# Side chains at the interface of a minibinder and an MmcQ-like protein

The surface in front of us belongs to an MmcQ-like protein from Bacteroidales. It is made of strands and their neighbouring loops, with aromatic and other nonpolar side chains lying among polar and charged ones. An 89-residue minibinder covers it with its third and fourth helices and a short tail.

Target sequence: MDVETIREYCLSLPLATEDLPFDETSLAFRVKGKIFAMLDLENPQWFVLKCKPEHAVALRARHAEITGAWHMNKTHWNQIDMFGSLPDALIRAMIRHSYAEVAKKLPKRDREANPEMMTTAKADNIQDYV

Starting binder sequence: SRAIMNLAEYVIAEAEAIVKNGQAGKAKKLVREAQKEAKKIPGSQDLQEILREYMNMLKAAKSGKEKLEIMKKLIGELLKVVYFNFYSQ

The two are predicted to dock like this:
Amino acid sequence: MDVETIREYCLSLPLATEDLPFDETSLAFRVKGKIFAMLDLENPQWFVLKCKPEHAVALRARHAEITGAWHMNKTHWNQIDMFGSLPDALIRAMIRHSYAEVAKKLPKRDREANPEMMTTAKADNIQDYV
Amino acid sequence: SRAIMNLAEYVIAEAEAIVKNGQAGKAKKLVREAQKEAKKIPGSQDLQEILREYMNMLKAAKSGKEKLEIMKKLIGELLKVVYFNFYSQ
Repeated sequence: MDVETIREYCLSLPLATEDLPFDETSLAFRVKGKIFAMLDLENPQWFVLKCKPEHAVALRARHAEITGAWHMNKTHWNQIDMFGSLPDALIRAMIRHSYAEVAKKLPKRDREANPEMMTTAKADNIQDYV
Repeated sequence: SRAIMNLAEYVIAEAEAIVKNGQAGKAKKLVREAQKEAKKIPGSQDLQEILREYMNMLKAAKSGKEKLEIMKKLIGELLKVVYFNFYSQ
């Protein structure tokens, strides 16, 4: 998948927005203000997604393209080399998993007010890939 | 780690003051002191690498304006360290 396809997929998720919160090149994708994905517009080897720690360990063991995210809490954040040969389906599943992990930790008021967000979060199928 | 977070937050605050006040001459000293402090912190390899890269950029800088732009970029890098180690677990 390329940067444009990833951007489009991230923005297709309910309530997803994008912004540049840290610098001019770090594009962040948020749900209800919380970042679930970030990519570097100038370095596609740096695409970062939140991940349940047990799944992060399993994914890294199976895929050289997936490592602990540089600069970040490596327990919860994976880095994905977009120049690698990861299947598009796996990348999409990891994006959905990151979205789900962020959405389920939002305040109860936000979760109850946004059923489409929670329906999308429940479609998380990362277990099929670990 | 709390120590990594505290150091990153300290450097952010000092770098913001340097940029706001145009104090380019203080940039190398701040980063050098941060490098010394980071070496004392277990598990700080990523932070040490960031600080090393930015010290090298500061040494190569040709002007005070360039040093201030380098410090703005350092602030962005450290804000990512803070956000993703503290607020996104």

Every structure here, and every verdict on binding, is computed rather than measured. Each candidate is made from the running best and compared with it, and its substitutions carry forward only if it ranks higher.

## 1. E49N+F84H

Should we expect E49N+F84H to leave binding intact, or change it? The prediction is a change for the worse. In the starting binder, E49 on helix 3 rests against the target's W70, while F84 on helix 4 sits among the target's F22, I35, M38, M72 and W77. The candidate cannot be placed reliably, so its contacts are unknown. A polar histidine plausibly suits that greasy pocket poorly, but either substitution could be responsible.

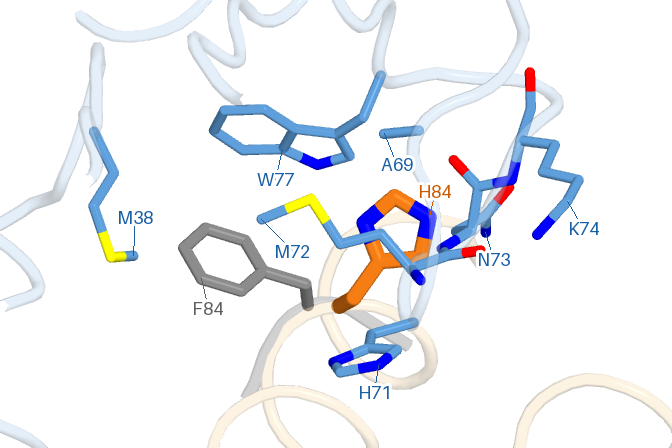
F84H laid onto the earlier design's pose, with the old side chain gray, the new one orange, and target residues including M38, M72 and W77 blue. Here and below, any dashes link polar atoms that lie close in one sampled model; the text follows the consensus of the predictions, so the two can differ.

## 2. E49W

Is E49W likely to gain or lose affinity? Likely neither; predicted affinity holds. Tryptophan lies against the target's W70, as glutamate does, and the binder's K80 picks up contact with the target's M38. Pairing aromatic rings sounds attractive, but it brings no clear advantage here, and we keep the starting design.

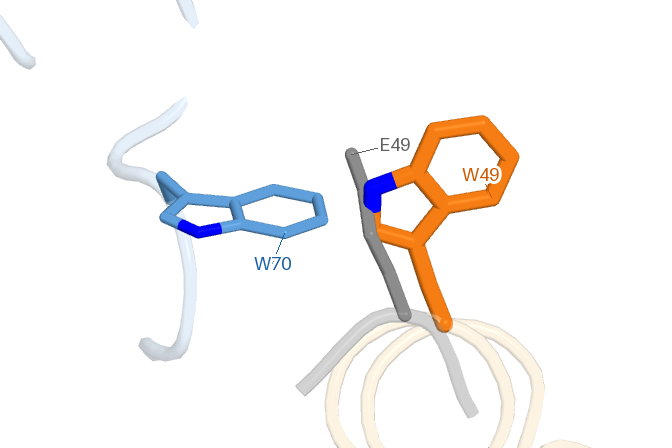
E49W beside the target's W70.

## 3. D46L+F84I

So if we introduce D46L+F84I, does binding go down? Yes, it is predicted to drop. The binder's D46, on helix 3, touches the target's W70, hydrogen-bonds to its H71 backbone and forms a salt bridge with its K74. A leucine side chain can make neither polar interaction, and isoleucine at 84, though nonpolar, lacks the reach of a ring. With no trustworthy model of the complex, we cannot say which loss matters.

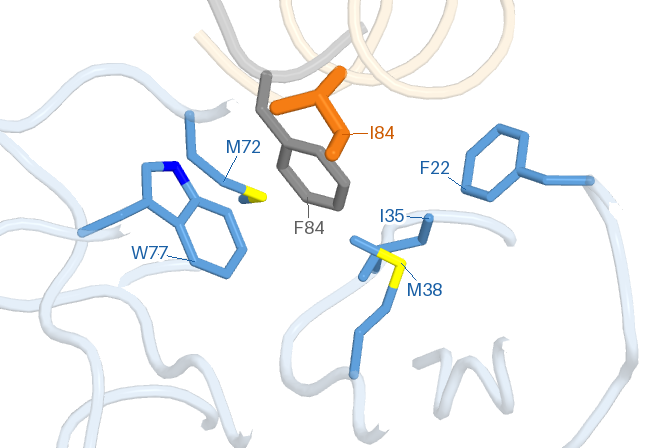
F84I among the target's F22, I35, M38, M72 and W77.

## 4. E53G

Does E53G impair binding? No; computed binding is left about as it is. Neither glutamate nor glycine at this helix 3 position keeps a steady contact with the target. Elsewhere, the binder's E49 leaves the target's W70, and its E77 is no longer close to the target's like-charged D23. Those shifts may offset each other, or both may be minor. E53 stays.

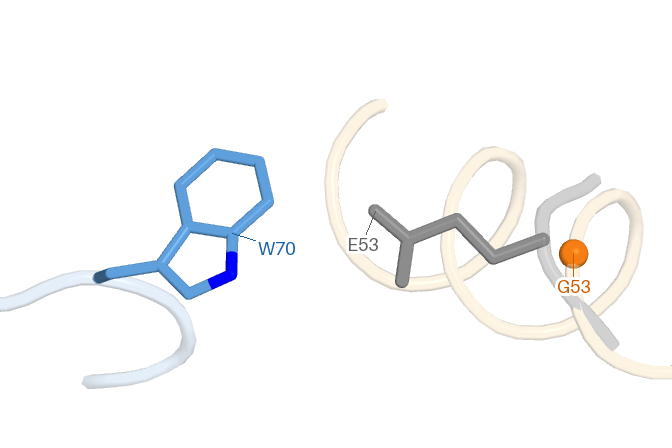
E53G shown with the target's W70.

## 5. E53D

Would we expect E53D to preserve binding, or alter it? It is predicted to preserve it. Aspartate keeps the charge on a shorter side chain and likewise finds no lasting partner, although the binder's K80 gains contact with the target's M38. In this background, position 53 seems to matter little, and the running best is unchanged.

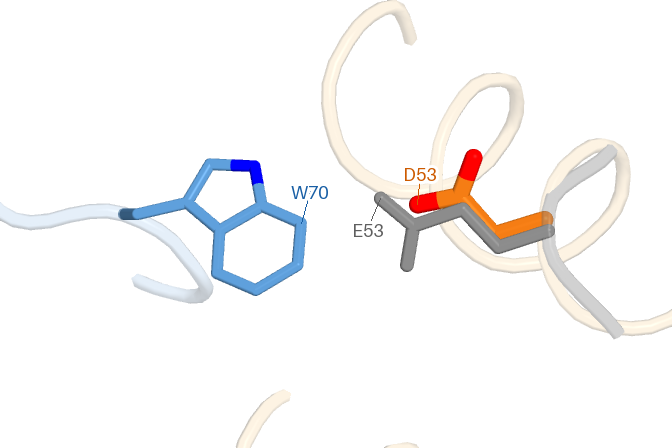
E53D shown with the target's W70.

## 6. L79V

Does the L79V candidate stand to gain affinity or lose it? It is expected to lose affinity. The binder's L79, on helix 4, leans against the target's F22, and with valine there no dependable bound arrangement emerges. Valine is shorter, and its branching next to the backbone is less favorable in a helix. We can infer lost reach toward F22, a less stable helix, or both.

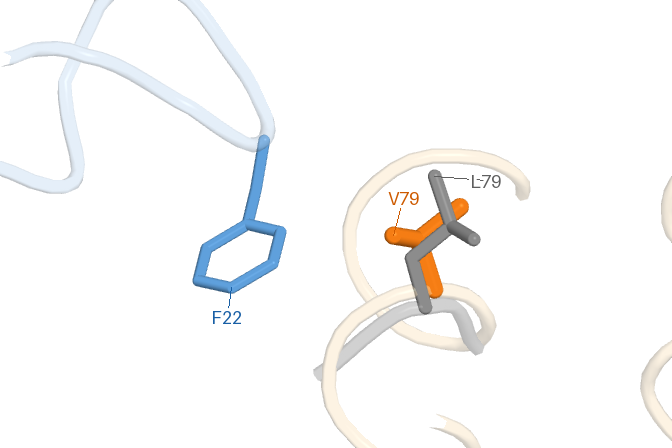
L79V next to the target's F22.

## 7. E77S

If we put in E77S, does binding fall? No, it holds steady in the prediction. The binder's E77, on helix 4, hydrogen-bonds to the target's H71 but also brings a negative charge near the target's D23. Serine does neither. The binder's E53 meets the target's W70, while its D46 and N85 lose their hydrogen bonds to the H71 backbone. Relief from repulsion may be cancelled by the lost bonds, and serine is not kept.

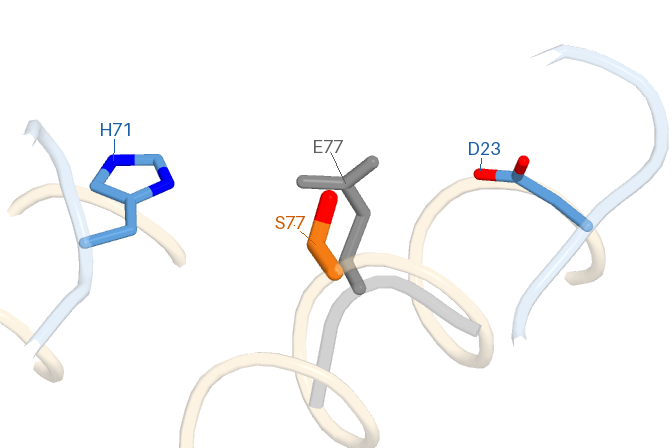
E77S with the target's D23 and H71.

## 8. E49S

Does E49S weaken the binder's hold on the target? No; modelled binding is left intact. Even a small serine remains against the target's W70, and the binder's K80 again reaches the target's M38. Neither the charge nor the length of glutamate appears necessary here, but removing them earns no promotion.

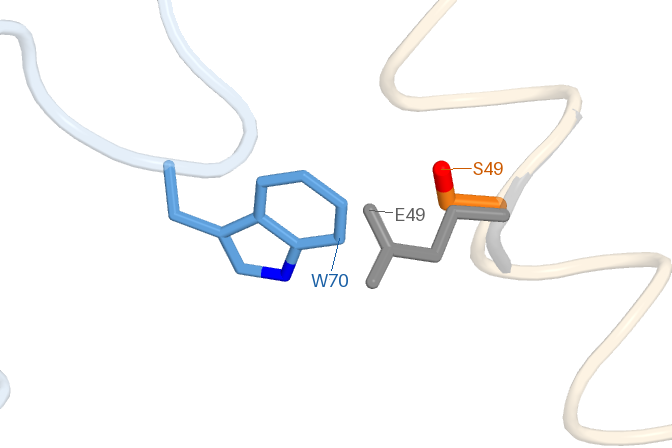
E49S beside the target's W70.

## 9. E49F

Should E49F change binding, or leave it alone? By the computation, it leaves it about the same. Phenylalanine keeps the contact with the target's W70, and the binder's K80 adds its contact with the target's M38. Acidic, small and aromatic residues all rank alike at 49, which suggests that a position can touch the target without contributing much. The starting design remains the running best.

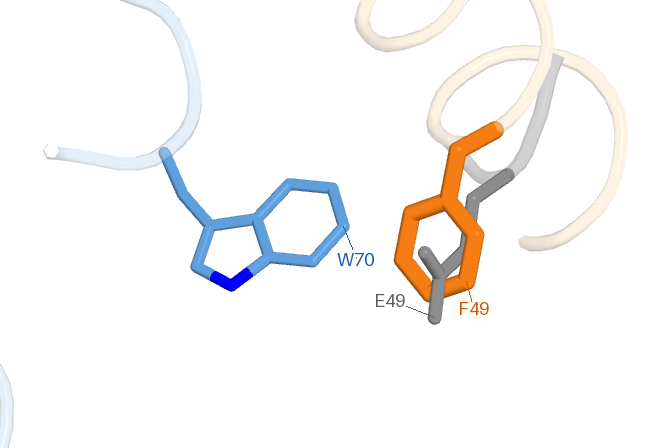
E49F beside the target's W70.

## 10. E77M

Is E77M likely to raise affinity or lower it? It is predicted to raise it by a large margin, and this becomes the running best. Methionine removes the charge near the target's D23, gives up the hydrogen bond to its H71, and only grazes its W70. The binder's K80 gains contact with the target's M38, while binder residues D46 and E49 lose the H71 backbone bond and the W70 contact, respectively.

Charge removal alone is not a sufficient explanation, because serine also removes it and gains nothing. Perhaps methionine pairs that relief with a nonpolar side chain better suited to a helix. The contacts do not explain the size of the gain.

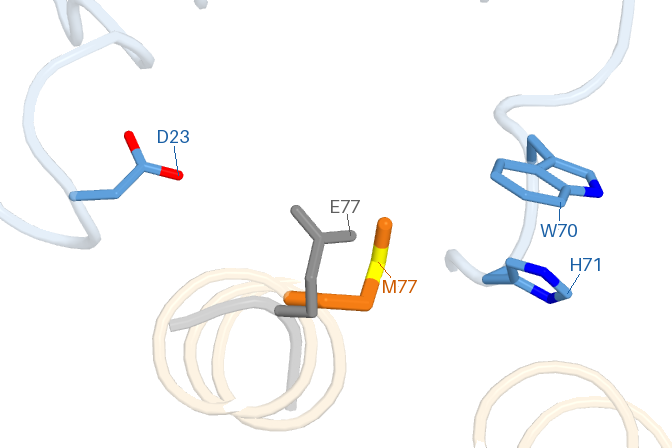
E77M with the target's D23, W70 and H71.

## 11. F84Y

Now if we introduce F84Y, does binding go down? Yes, predicted binding drops steeply. In the running best, F84 fills the pocket formed by the target's F22, I35, M38, M72 and W77, and its backbone hydrogen-bonds to that of the target's N73. Tyrosine adds only a hydroxyl, yet the candidate finds no convincing placement. The likely reading is that the pocket has neither room nor a partner for that polar group.

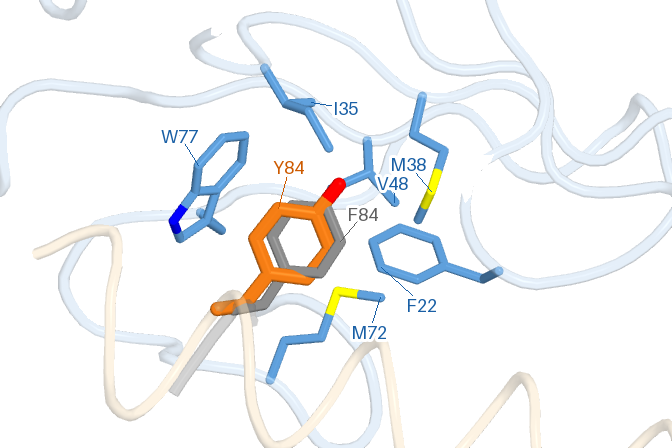
F84Y among the target's F22, I35, M38, V48, M72 and W77.

## 12. V81H+Y83F

Does V81H+Y83F impair binding? No; it is predicted to stay about level. On helix 4, V81 only brushes the target's H71, whereas histidine hydrogen-bonds to that residue's backbone. Phenylalanine at 83 keeps tyrosine's contacts with the target's F22 and I35 but loses the hydrogen bond to the I35 backbone. The binder's E53 and M77 also engage H71, and its K73 forms a salt bridge with the target's E42. Gains may balance a loss, and neither substitution carries forward.

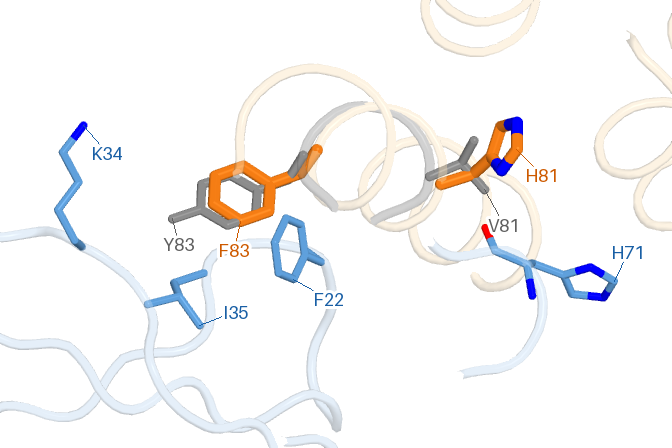
V81H+Y83F with the target's F22, K34, I35 and H71.

## 13. K80Y+F84Y

Should we expect K80Y+F84Y to leave binding as it is, or change it? The computed change is much for the worse. The binder's K80, on helix 4, lies along the target's F22 and M38, forms a salt bridge with its D23 and hydrogen-bonds to its S26. Tyrosine cannot supply that charge, and no reliable complex results. Since F84Y already does very poorly alone, we learn little about K80Y itself.

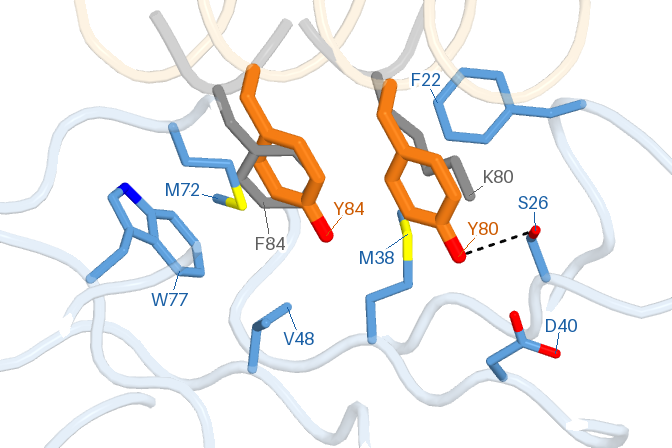
K80Y+F84Y with target residues including F22, S26, M38 and W77.

## 14. Y83I+Q89T

Is Y83I+Q89T more likely to gain or lose affinity? It is predicted to lose a great deal. Isoleucine removes both the ring that meets the target's F22 and I35 and the hydroxyl that bonds to the I35 backbone. In the binder's tail, threonine replaces a glutamine resting on the target's H76. The candidate's position on the target is uncertain, and although we may suspect Y83I, the two effects are not separated.

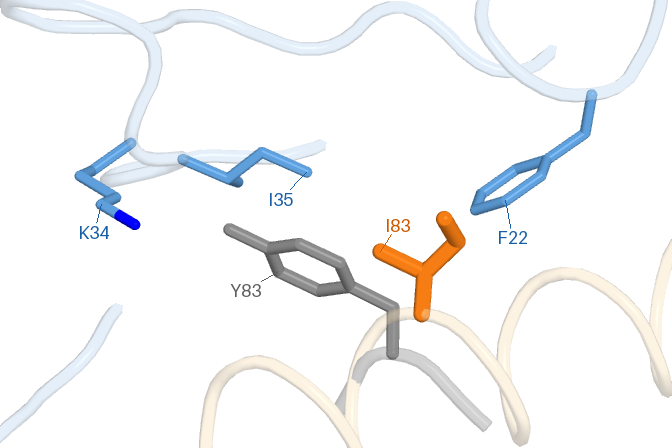
Y83I with the target's F22, K34 and I35.

## 15. D46S

Suppose we introduce D46S: does binding go down? No, it is predicted to go up, and D46S joins E77M in the running best. Just before this substitution, the binder's D46 touches and hydrogen-bonds to the target's H71, without the salt bridge to the target's K74 seen at the start. Serine keeps a hydrogen bond to H71 with less bulk and no charge. It may spare the cost of drawing an unpaired charge away from water, though no new contact accounts for the gain.

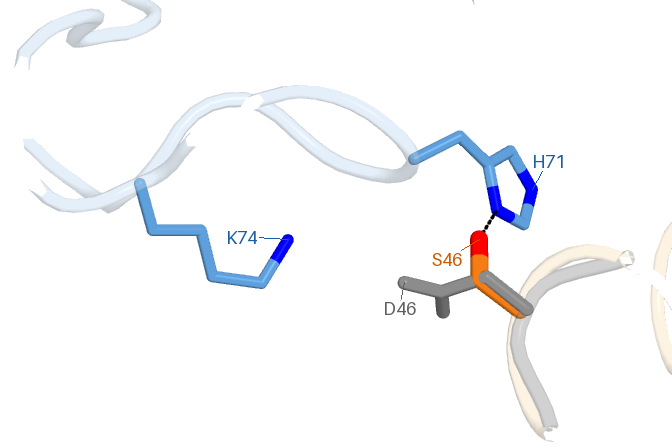
D46S with the target's H71 and K74.

## 16. S46E+Y83T

Does S46E+Y83T harm binding? Yes, modelled binding is severely impaired. Glutamate returns a charge, on a longer side chain, to the place where the binder's S46 bonds to the target's H71. Threonine at 83 is probably too short to replace tyrosine against the target's F22 and I35. No credible bound structure is available to tell us how the damage divides.

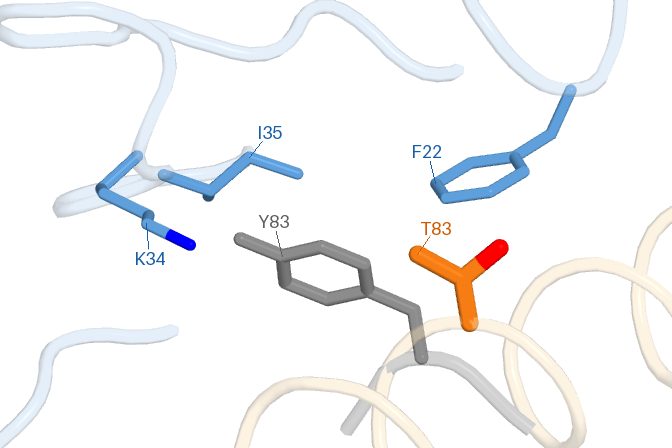
Y83T with the target's F22, K34 and I35.

## 17. N85T

Will N85T leave binding intact, or shift it? The prediction shifts it for the worse. The binder's N85, on helix 4, hydrogen-bonds to the backbone of the target's H71 and N73 and nestles against M72 between them. Threonine makes only faint contact with this loop and loses the bonds. An amide can donate and accept hydrogen bonds through separate atoms, a geometry that the shorter threonine apparently cannot copy.

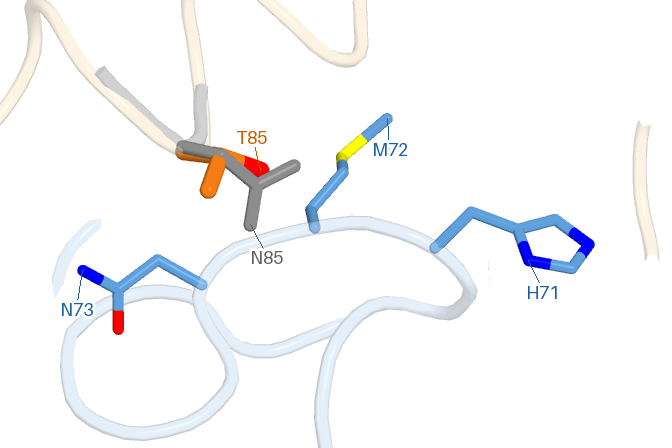
N85T with the target's H71, M72 and N73.

## 18. V81F+Y87L

Is affinity likely to rise or fall with V81F+Y87L? It is expected to rise, and both helix 4 substitutions enter the running best. Phenylalanine at 81 just skims the target's H71, as valine does. Leucine at 87 lightly meets the target's K34, where tyrosine has no steady contact. Meanwhile the binder's E53 gains a hydrogen bond to H71, and its M77 settles against the same residue. The benefit may therefore be indirect, and neither substitution can take the credit alone.

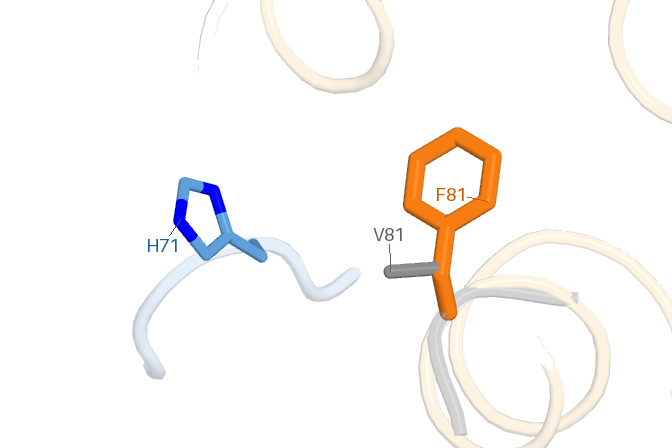
V81F beside the target's H71.

## 19. Y83F

So if we introduce Y83F by itself, does binding go down? Yes, computed binding drops sharply, and tyrosine stays. The ring still lies against the target's F22 and I35, but the hydrogen bond to the I35 backbone is gone. The binder's F84 also loses contact with I35, while its E49 gains contact with the target's H71.

The hydroxyl plausibly helps hold helix 4 in position. Recall, though, that the same substitution alongside V81H ranks level in candidate 12. The added contacts there may compensate, so the cost seems to depend on the rest of the binder.

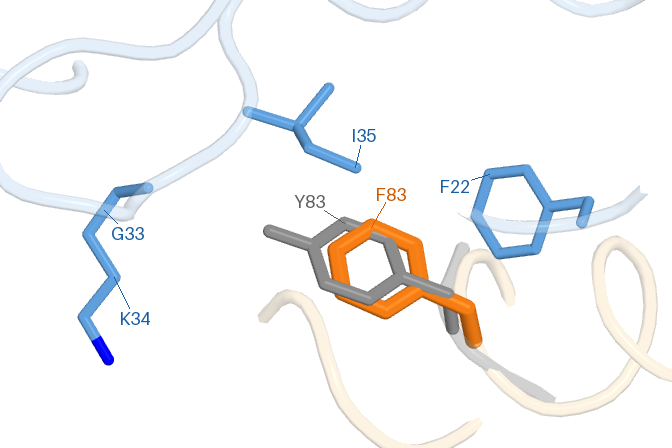
Y83F with the target's F22, G33, K34 and I35.

## What this target wants from a binder

The overall best is candidate 18, which carries D46S+E77M+V81F+Y87L. It ranks far above the start in predicted binding, and its interface is modelled with confidence.

Its sequence: SRAIMNLAEYVIAEAEAIVKNGQAGKAKKLVREAQKEAKKIPGSQSLQEILREYMNMLKAAKSGKEKLEIMKKLIGMLLKFVYFNFLSQ

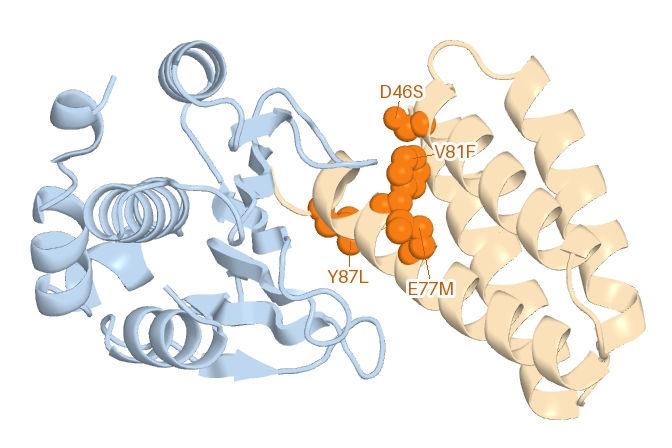
The whole final complex, with the target pale blue, the binder pale orange, and the side chains that differ from the start as orange spheres.

The predictions favor an interface carried by the binder's helix 4. They favor phenylalanine at 84 for the target's pocket of F22, I35, M38, M72 and W77, and leucine at 79 against F22. Tyrosine at 83 and asparagine at 85 add hydrogen bonds to the target's backbone. The binder's K80 combines nonpolar contact with a salt bridge to the target's D23, though it is never tested alone.

Around that core, the predictions prefer methionine to glutamate or serine at binder position 77, a small neutral hydrogen-bonding serine at 46, and F81 with L87 as a pair. Positions 49 and 53 tolerate the single substitutions tried in the starting background, although E53 bonds to the target's H71 in the final design. What the predictions disfavor is adding a polar group at 84, shortening L79 to valine, or giving up the bonds that Y83 and N85 make to the target's backbone with nothing in return.